User: The target is a DUF3888 domain-containing protein from Bacillus, and the binder is a nanobody.

Target sequence: MSTHGKEQLFTSERIEKIKRNIQEDYYDVTLRVLGYEGPINPPYTQIRITFRIPAGDFKNKNKVISYEAKNITSEEFKKLSEFTN

Starting nanobody: QVQLVESGGGLVQAGGSLRLSCAASGSISSALLLGWYRQAPGKQRELVATILSIGIIEYADSVKGRFTISRDNAKNTVYLQMNSLKPEDTAVYYCRHIRVRRAELYDYWGQGTQVTVSS

Here is the predicted structure of the unmutated complex.
Amino acid sequence: MSTHGKEQLFTSERIEKIKRNIQEDYYDVTLRVLGYEGPINPPYTQIRITFRIPAGDFKNKNKVISYEAKNITSEEFKKLSEFTN
Amino acid sequence: QVQLVESGGGLVQAGGSLRLSCAASGSISSALLLGWYRQAPGKQRELVATILSIGIIEYADSVKGRFTISRDNAKNTVYLQMNSLKPEDTAVYYCRHIRVRRAELYDYWGQGTQVTVSS
């Protein structure tokens, strides 16, 4: 009997967008991942995370500037995982 | 942990060429960003050349036409071919590798290699 059914896991990462801001010298990178629990258990989610990455000034660290998630069906999860990699 | 080791630096006369190598301990084929940066004494570290995962290559204006970034995925190595070197190119050159893993970014830097261009 496992008590770990609430473990949040991620798979099927895909880089959807990269935007360069020359004036402020950074990249905004949008990553899409799929979320699940334990041994591939629901709830299944589609998650978009946008990171801001300094291009030249290394005093600033990479940071998350947006995070969006929505629940998806097991059928959607299977389809989206097949298009990754 | 990914380790990056730069090599190929040294002393060269103006007008000469050098090829820098950055060997990675892991695969570079799916890296988000592979790049070269440099820092001269008293100055901030600056971008020299980068390869982004979507195929975009960027160069600093000061090196366009003289420097070429390239990669060999089989050897997990990134190169910087530096031609027509000028004293102003004197700096420590650093390799940078950004890898995406699941929902995280991992930003790796090498220890740097010195390039000195004599007039």
């Amino acid at each position: 009997m496992s008590t770990h059914g609430k473990e949040q896991l991620f798979t099927s990462e895909r880089i959807e967008k990269i935007k360069r801001n020359i004036q402020e010298d950074y990249y905004d990178v949008t990553l899409r991942v799929l979320g699940y629990e334990g041994p591939i258990n629901p709830p299944y989610t589609q998650i978009r995370i946008t990171f801001r990455i300094p291009a030249g000034d290394f005093k600033n660290k990479n940071k998350v500037i947006s995070y969006e998630a929505k629940n998806i069906t097991s059928e959607e999860f299977k389809k989206l995982s097949e298009f990754t990699n | 942990q990914v380790q990056l080791v730069e090599s190929g630096g040294g002393l060269v006369q103006a007008g000469g060429s050098l090829r820098l190598s950055c060997a990675a301990s892991g695969s570079i084929s799916s890296a988000l960003l592979l790049g070269w940066y440099r820092q001269a004494p008293g100055k901030q570290r600056e971008l020299v050349a980068t390869i982004l995962s979507i195929g975009i290559i960027e160069y600093a204006d000061s090196v366009k036409g003289r420097f070429t970034i390239s990669r060999d995925n089989a050897k997990n190595t990134v190169y910087l071919q530096m031609n027509s070197l000028k004293p102003e190119d004197t700096a420590v050159y650093y390799c940078r590798h950004i890898r995406v893993r699941r929902a995280e970014l991992y930003d790796y830097w090498g220890q740097g290699t010195q390039v000195t261009v004599s007039s």

What is the site like?

Advisor: It lies mostly on strands, where the target offers hydrophobic side chains, including Ile15, Ile18, Val29, Phe51 and Ile53, along with Arg20 and Tyr27. Target loops add Glu13 and Phe58. All structures and binding outcomes here come from computer models, not measurements. Numbering is sequential along each chain, with no antibody scheme.

User: What does Ile54Leu do in the binder's CDR2?

Advisor: It is predicted to stabilize the complex. Isoleucine rests only on target Ile18, whereas leucine also reaches Ile15 and Lys17. Branching farther from the backbone may let it cover more nonpolar surface, although other contacts also rearrange. This variant becomes the parent, the design on which replacements are made.

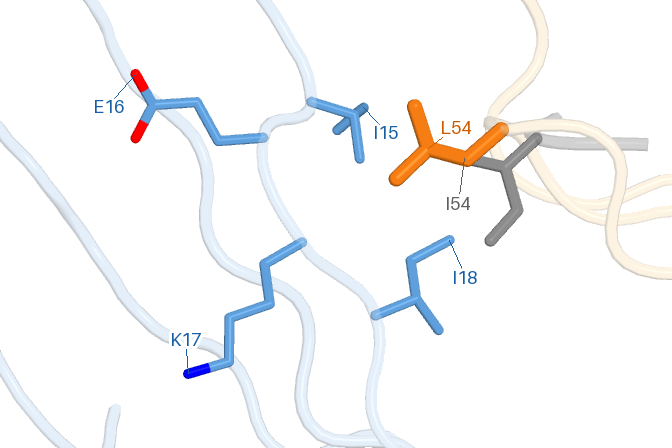
Ile54Leu, with the old side chain gray, the new one orange, and target Ile15, Lys17 and Ile18 blue. In every panel, a dashed line is a polar contact in that particular model; the text follows the consensus of the predictions, so the two can differ.

User: And Arg96Val, in CDR3?

Advisor: Predicted affinity decreases sharply. In the parent, arginine only grazes target Ile53, Pro54 and Phe58. Valine lies against Phe58, but the pose shifts and binder Arg45 loses that ring. Arginine may help position the nanobody, and it stays.

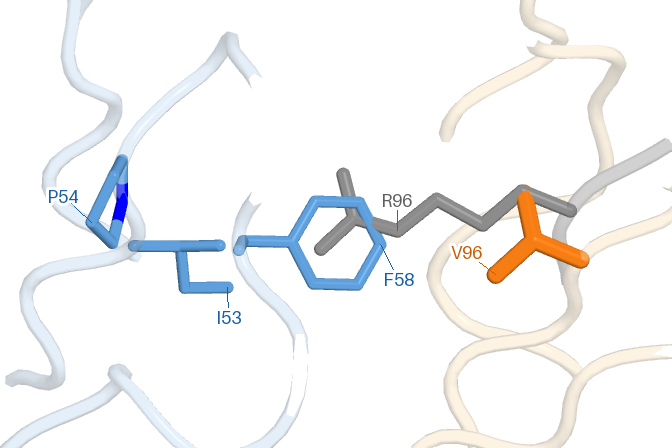
Arg96Val near target Ile53, Pro54 and Phe58.

User: What about Leu105Ala in the same loop?

Advisor: The modelled interaction gets much weaker. Leucine touches target Phe51, Ile53 and Asn62, while alanine keeps only Asn62. A methyl group seems too short to cover the hydrophobic pair.

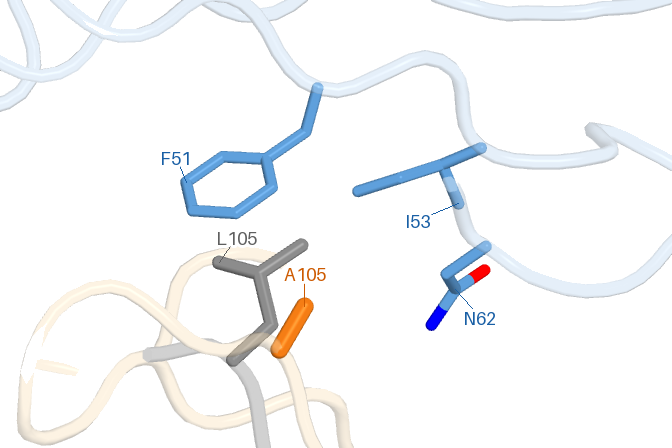
Leu105Ala with target Phe51, Ile53 and Asn62.

User: How does Arg96Asp fare?

Advisor: The calculation disfavors it. The nanobody adopts a different pose, trading arginine's light contacts for a salt bridge from aspartate to target Lys63. That charge pair apparently cannot make up for the lost arrangement.

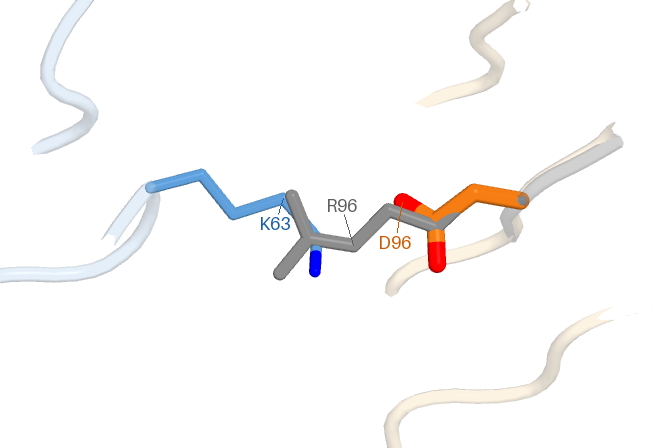
Arg96Asp and target Lys63, with the old binder laid onto the new pose.

User: And Arg96Leu?

Advisor: It is predicted to destabilize the complex greatly. No reliable pose emerges, so leucine's contacts cannot be read. Together with valine, it suggests that a hydrophobic side chain cannot stand in for this arginine.

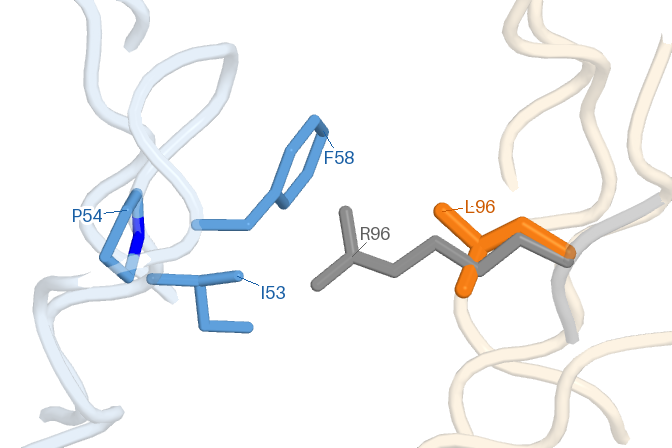
Arg96Leu laid onto the parent's pose, near target Ile53, Pro54 and Phe58.

User: What happens with Arg102Val in CDR3?

Advisor: Predicted affinity decreases. Both residues hydrogen-bond to target Glu13 through their own backbone, but binder Ala103 loses target Val33. Valine's branching may constrain the loop unfavorably.

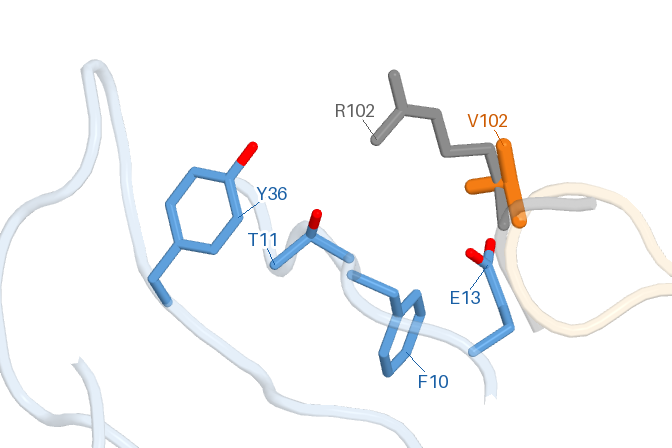
Arg102Val with target Phe10, Thr11, Glu13 and Tyr36.

User: What about Ser53Lys in CDR2 with Glu104Met in CDR3?

Advisor: The pair is predicted to boost binding. Lysine keeps serine's contact with target Ile15 and extends to Asn85, lying against it and hydrogen-bonding to its backbone. Neither residue at binder position 104 steadily touches the target. Lysine's reach is a plausible explanation, but the replacements are not separated. Both enter the parent.

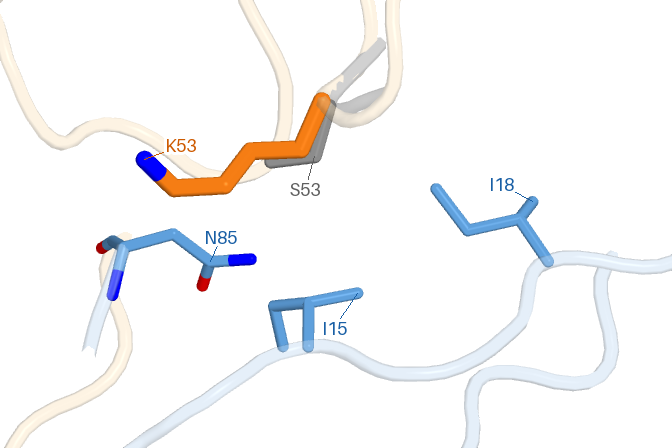
Ser53Lys with target Ile15, Ile18 and Asn85.

User: And Leu52Phe in CDR2 together with Arg102Leu?

Advisor: This variant is strongly disfavored by the calculation. Phenylalanine keeps leucine's contacts with target Ile18 and Tyr27. At binder position 102, arginine's hydrogen bonds with target Phe10 and Glu13 give way to glancing contact, and binder Leu54 loses target Lys17. Either replacement could be responsible.

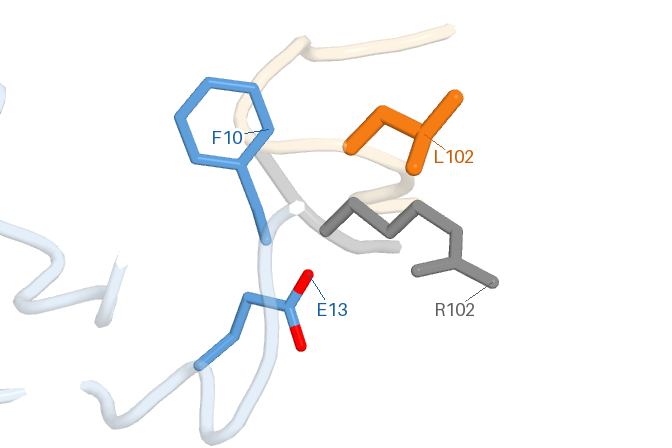
Arg102Leu beside target Phe10 and Glu13.

User: How about Arg96Trp with Val100Gln, both in CDR3?

Advisor: Predicted affinity falls steeply, and the nanobody cannot be placed with confidence. In the current parent, Arg96 hydrogen-bonds to the backbone of target Pro54, while binder Val100 sits against target Glu13 and Leu31. A bulky ring at the former position or a polar amide at the latter might disrupt this.

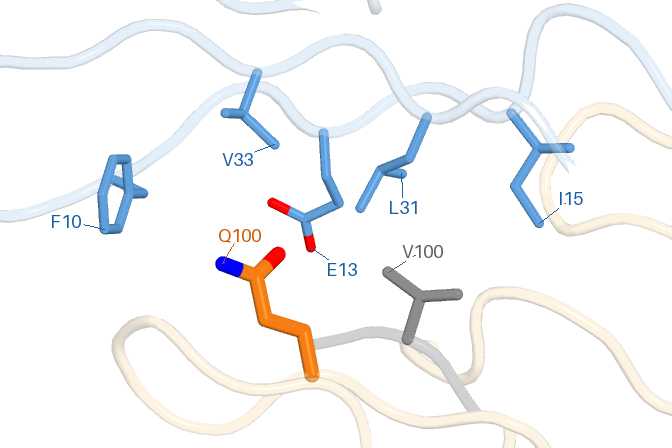
Val100Gln with target Glu13, Ile15 and Leu31.

User: What does Arg102Gly do?

Advisor: The modelled interaction gets stronger, and glycine joins the parent. Its backbone keeps the hydrogen bond to target Glu13, although the bond to target Phe10 disappears, as does binder Arg96's bond to target Pro54. The contacts do not explain the gain; glycine may let the loop turn with less strain.

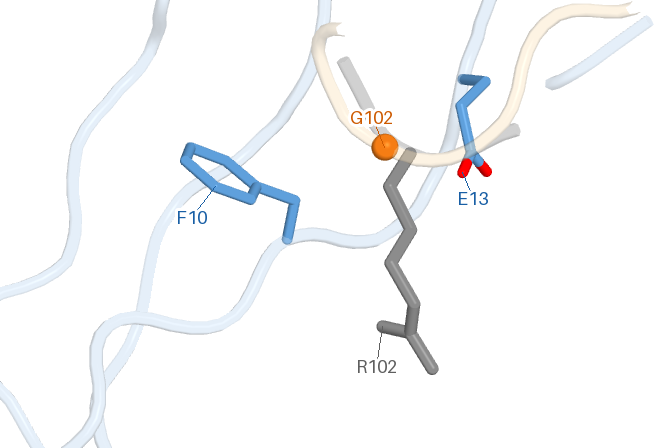
Arg102Gly beside target Phe10 and Glu13.

User: And Leu54Thr?

Advisor: It is predicted to diminish binding. Leucine spans target Ile15, Lys17 and Ile18, but the smaller, more polar threonine touches only Ile18. Contacts change elsewhere too, yet the resemblance to the original isoleucine suggests that leucine's reach matters.

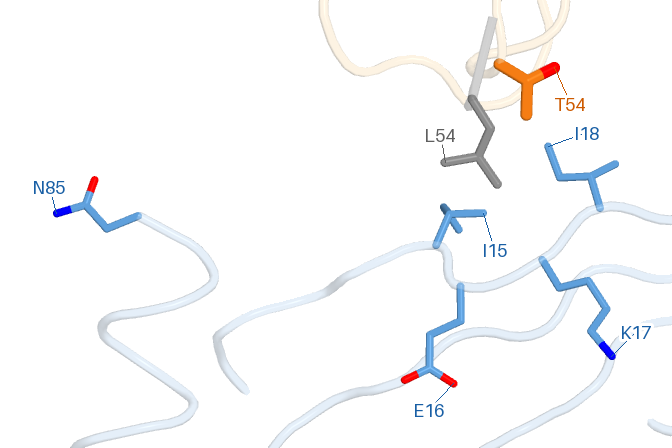
Leu54Thr with target Ile15, Lys17 and Ile18.

User: What about Leu32Asn in CDR1?

Advisor: The calculation heavily disfavors it and finds no dependable pose. Leucine nestles against target Ile15 and Val29, whose hydrocarbon side chains would probably leave an amide without hydrogen-bond partners.

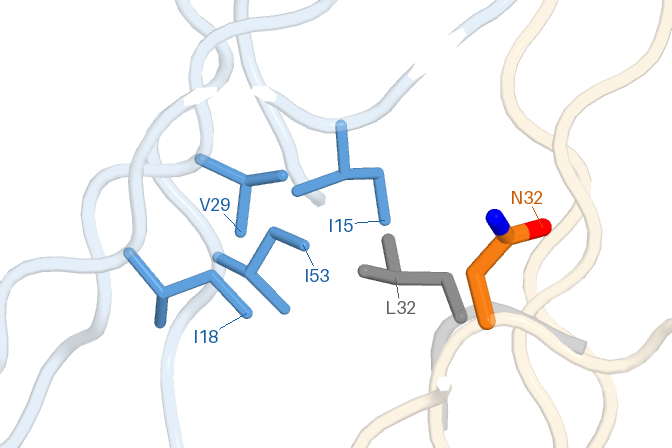
Leu32Asn with target Ile15, Ile18 and Val29.

User: How do Lys53Ser and the CDR3 replacement Ile98Leu fare together?

Advisor: They are predicted to destabilize the complex. Serine retains target Ile15 but gives up Asn85, while either residue at binder position 98 touches target Ile53. Binder Leu52 also loses target Ile18. This fits a useful role for lysine without isolating it.

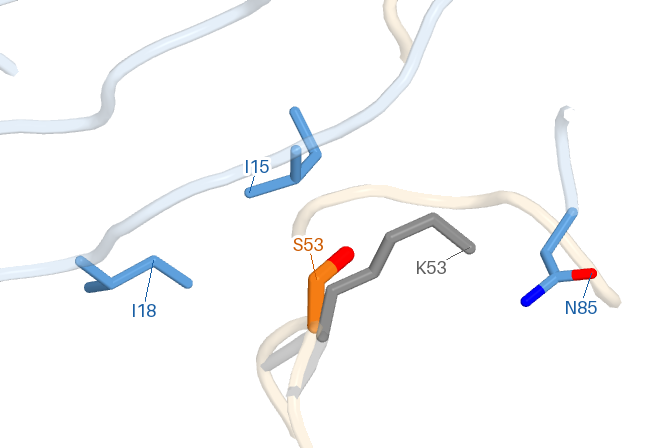
Lys53Ser with target Ile15, Ile18 and Asn85.

User: And Leu32Ile?

Advisor: The modelled interaction gets weaker. Both isomers meet target Ile15 and Val29, but binder Lys53 loses target Asn85 and binder Leu54 loses target Ile18. Despite gains elsewhere, the different branching may unsettle neighboring CDR2.

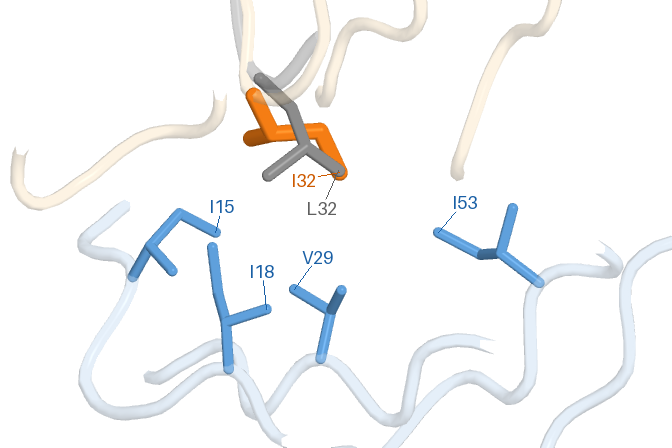
Leu32Ile with target Ile15, Ile18 and Val29.

User: What happens with Leu105Trp?

Advisor: Predicted affinity is essentially unchanged. Tryptophan keeps target Phe51 and exchanges Ile53 for Val64. Unlike alanine, it seems to supply comparable hydrophobic cover. The parent keeps leucine.

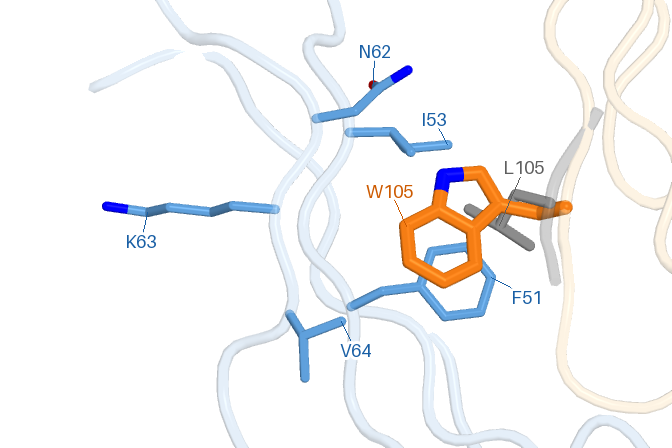
Leu105Trp with target Phe51, Ile53 and Val64.

User: What about Asp107Lys in CDR3?

Advisor: It is predicted to diminish binding severely. Aspartate only brushes target Asn62, and lysine hydrogen-bonds to it. However, binder Tyr37 loses target Phe58 and binder Ile98 loses target Ile53. The charge reversal may disturb packing worth more than the new bond.

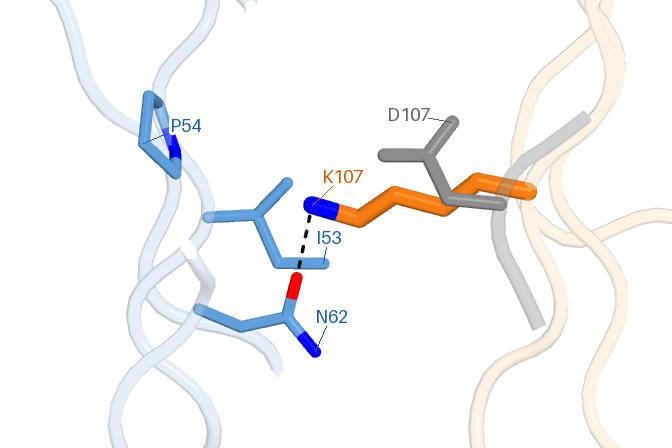
Asp107Lys near target Ile53, Pro54 and Asn62.

User: And Gly102His?

Advisor: The calculation disfavors it. The backbone bond to target Glu13 persists, and binder Lys53 loses its packing against target Asn85 while other contacts form. These changes offer no clear cause, though the result fits a loop that benefits from glycine's flexibility.

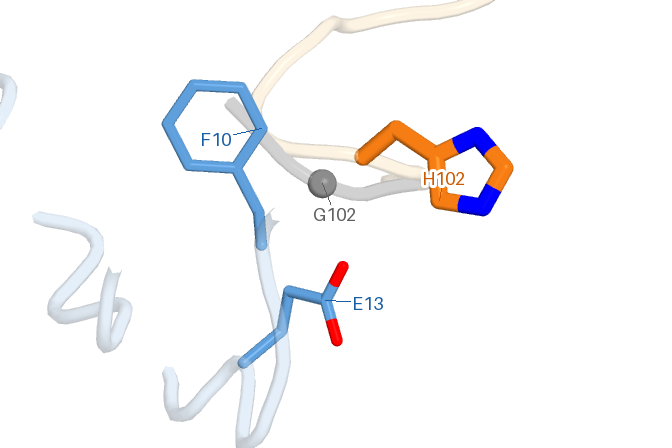
Gly102His beside target Phe10 and Glu13.

User: What does Leu52Phe do alone?

Advisor: Predicted affinity decreases greatly. The ring still meets target Ile18 and Tyr27, but binder Lys53 and Leu54 both lose target Ile15, and Leu54 also loses target Lys17. The added bulk probably pushes CDR2 off the strand, and could account for much of the earlier loss alongside Arg102Leu.

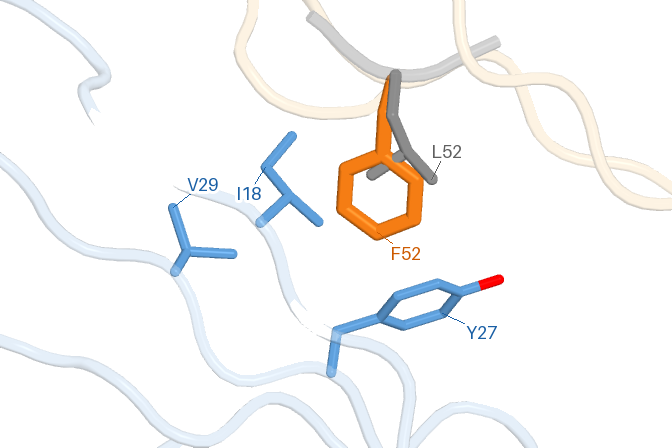
Leu52Phe with target Ile18, Tyr27 and Val29.

User: Which design comes out best overall?

Advisor: The one carrying Ser53Lys, Ile54Leu, Arg102Gly and Glu104Met. The calculation favors it far above the starting nanobody, and its interface is confidently predicted.

Final sequence: QVQLVESGGGLVQAGGSLRLSCAASGSISSALLLGWYRQAPGKQRELVATILKLGIIEYADSVKGRFTISRDNAKNTVYLQMNSLKPEDTAVYYCRHIRVRGAMLYDYWGQGTQVTVSS

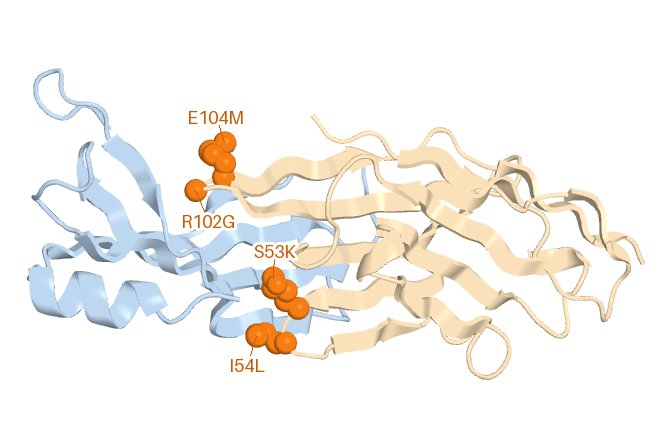
The whole final complex, with the target pale blue, the binder pale orange, and side chains that differ from the start as orange spheres.

User: What does this target want from a binder?

Advisor: The predictions favor closely fitted hydrophobic side chains. Leucines at binder positions 32, 52 and 54 cover the target surface around Ile15, Ile18, Tyr27 and Val29. Binder Ile98 and a large nonpolar residue at 105 cover the region of target Phe51 and Ile53, while framework Tyr37, Arg45 and Trp109 surround target Phe58.

Among polar contacts, the favored design pairs binder Glu58 with target Arg20 and Tyr27, and binder Lys53, introduced alongside Met104, with target Asn85. In CDR3, the predictions prefer glycine at 102, where the backbone makes the contact, and retain Arg96 and Asp107 despite their sparse contacts.

They disfavor polar or beta-branched residues at binder positions 32 and 54, phenylalanine at 52, alanine at 105, hydrophobic replacements at 96, and charge reversal at 96 or 107.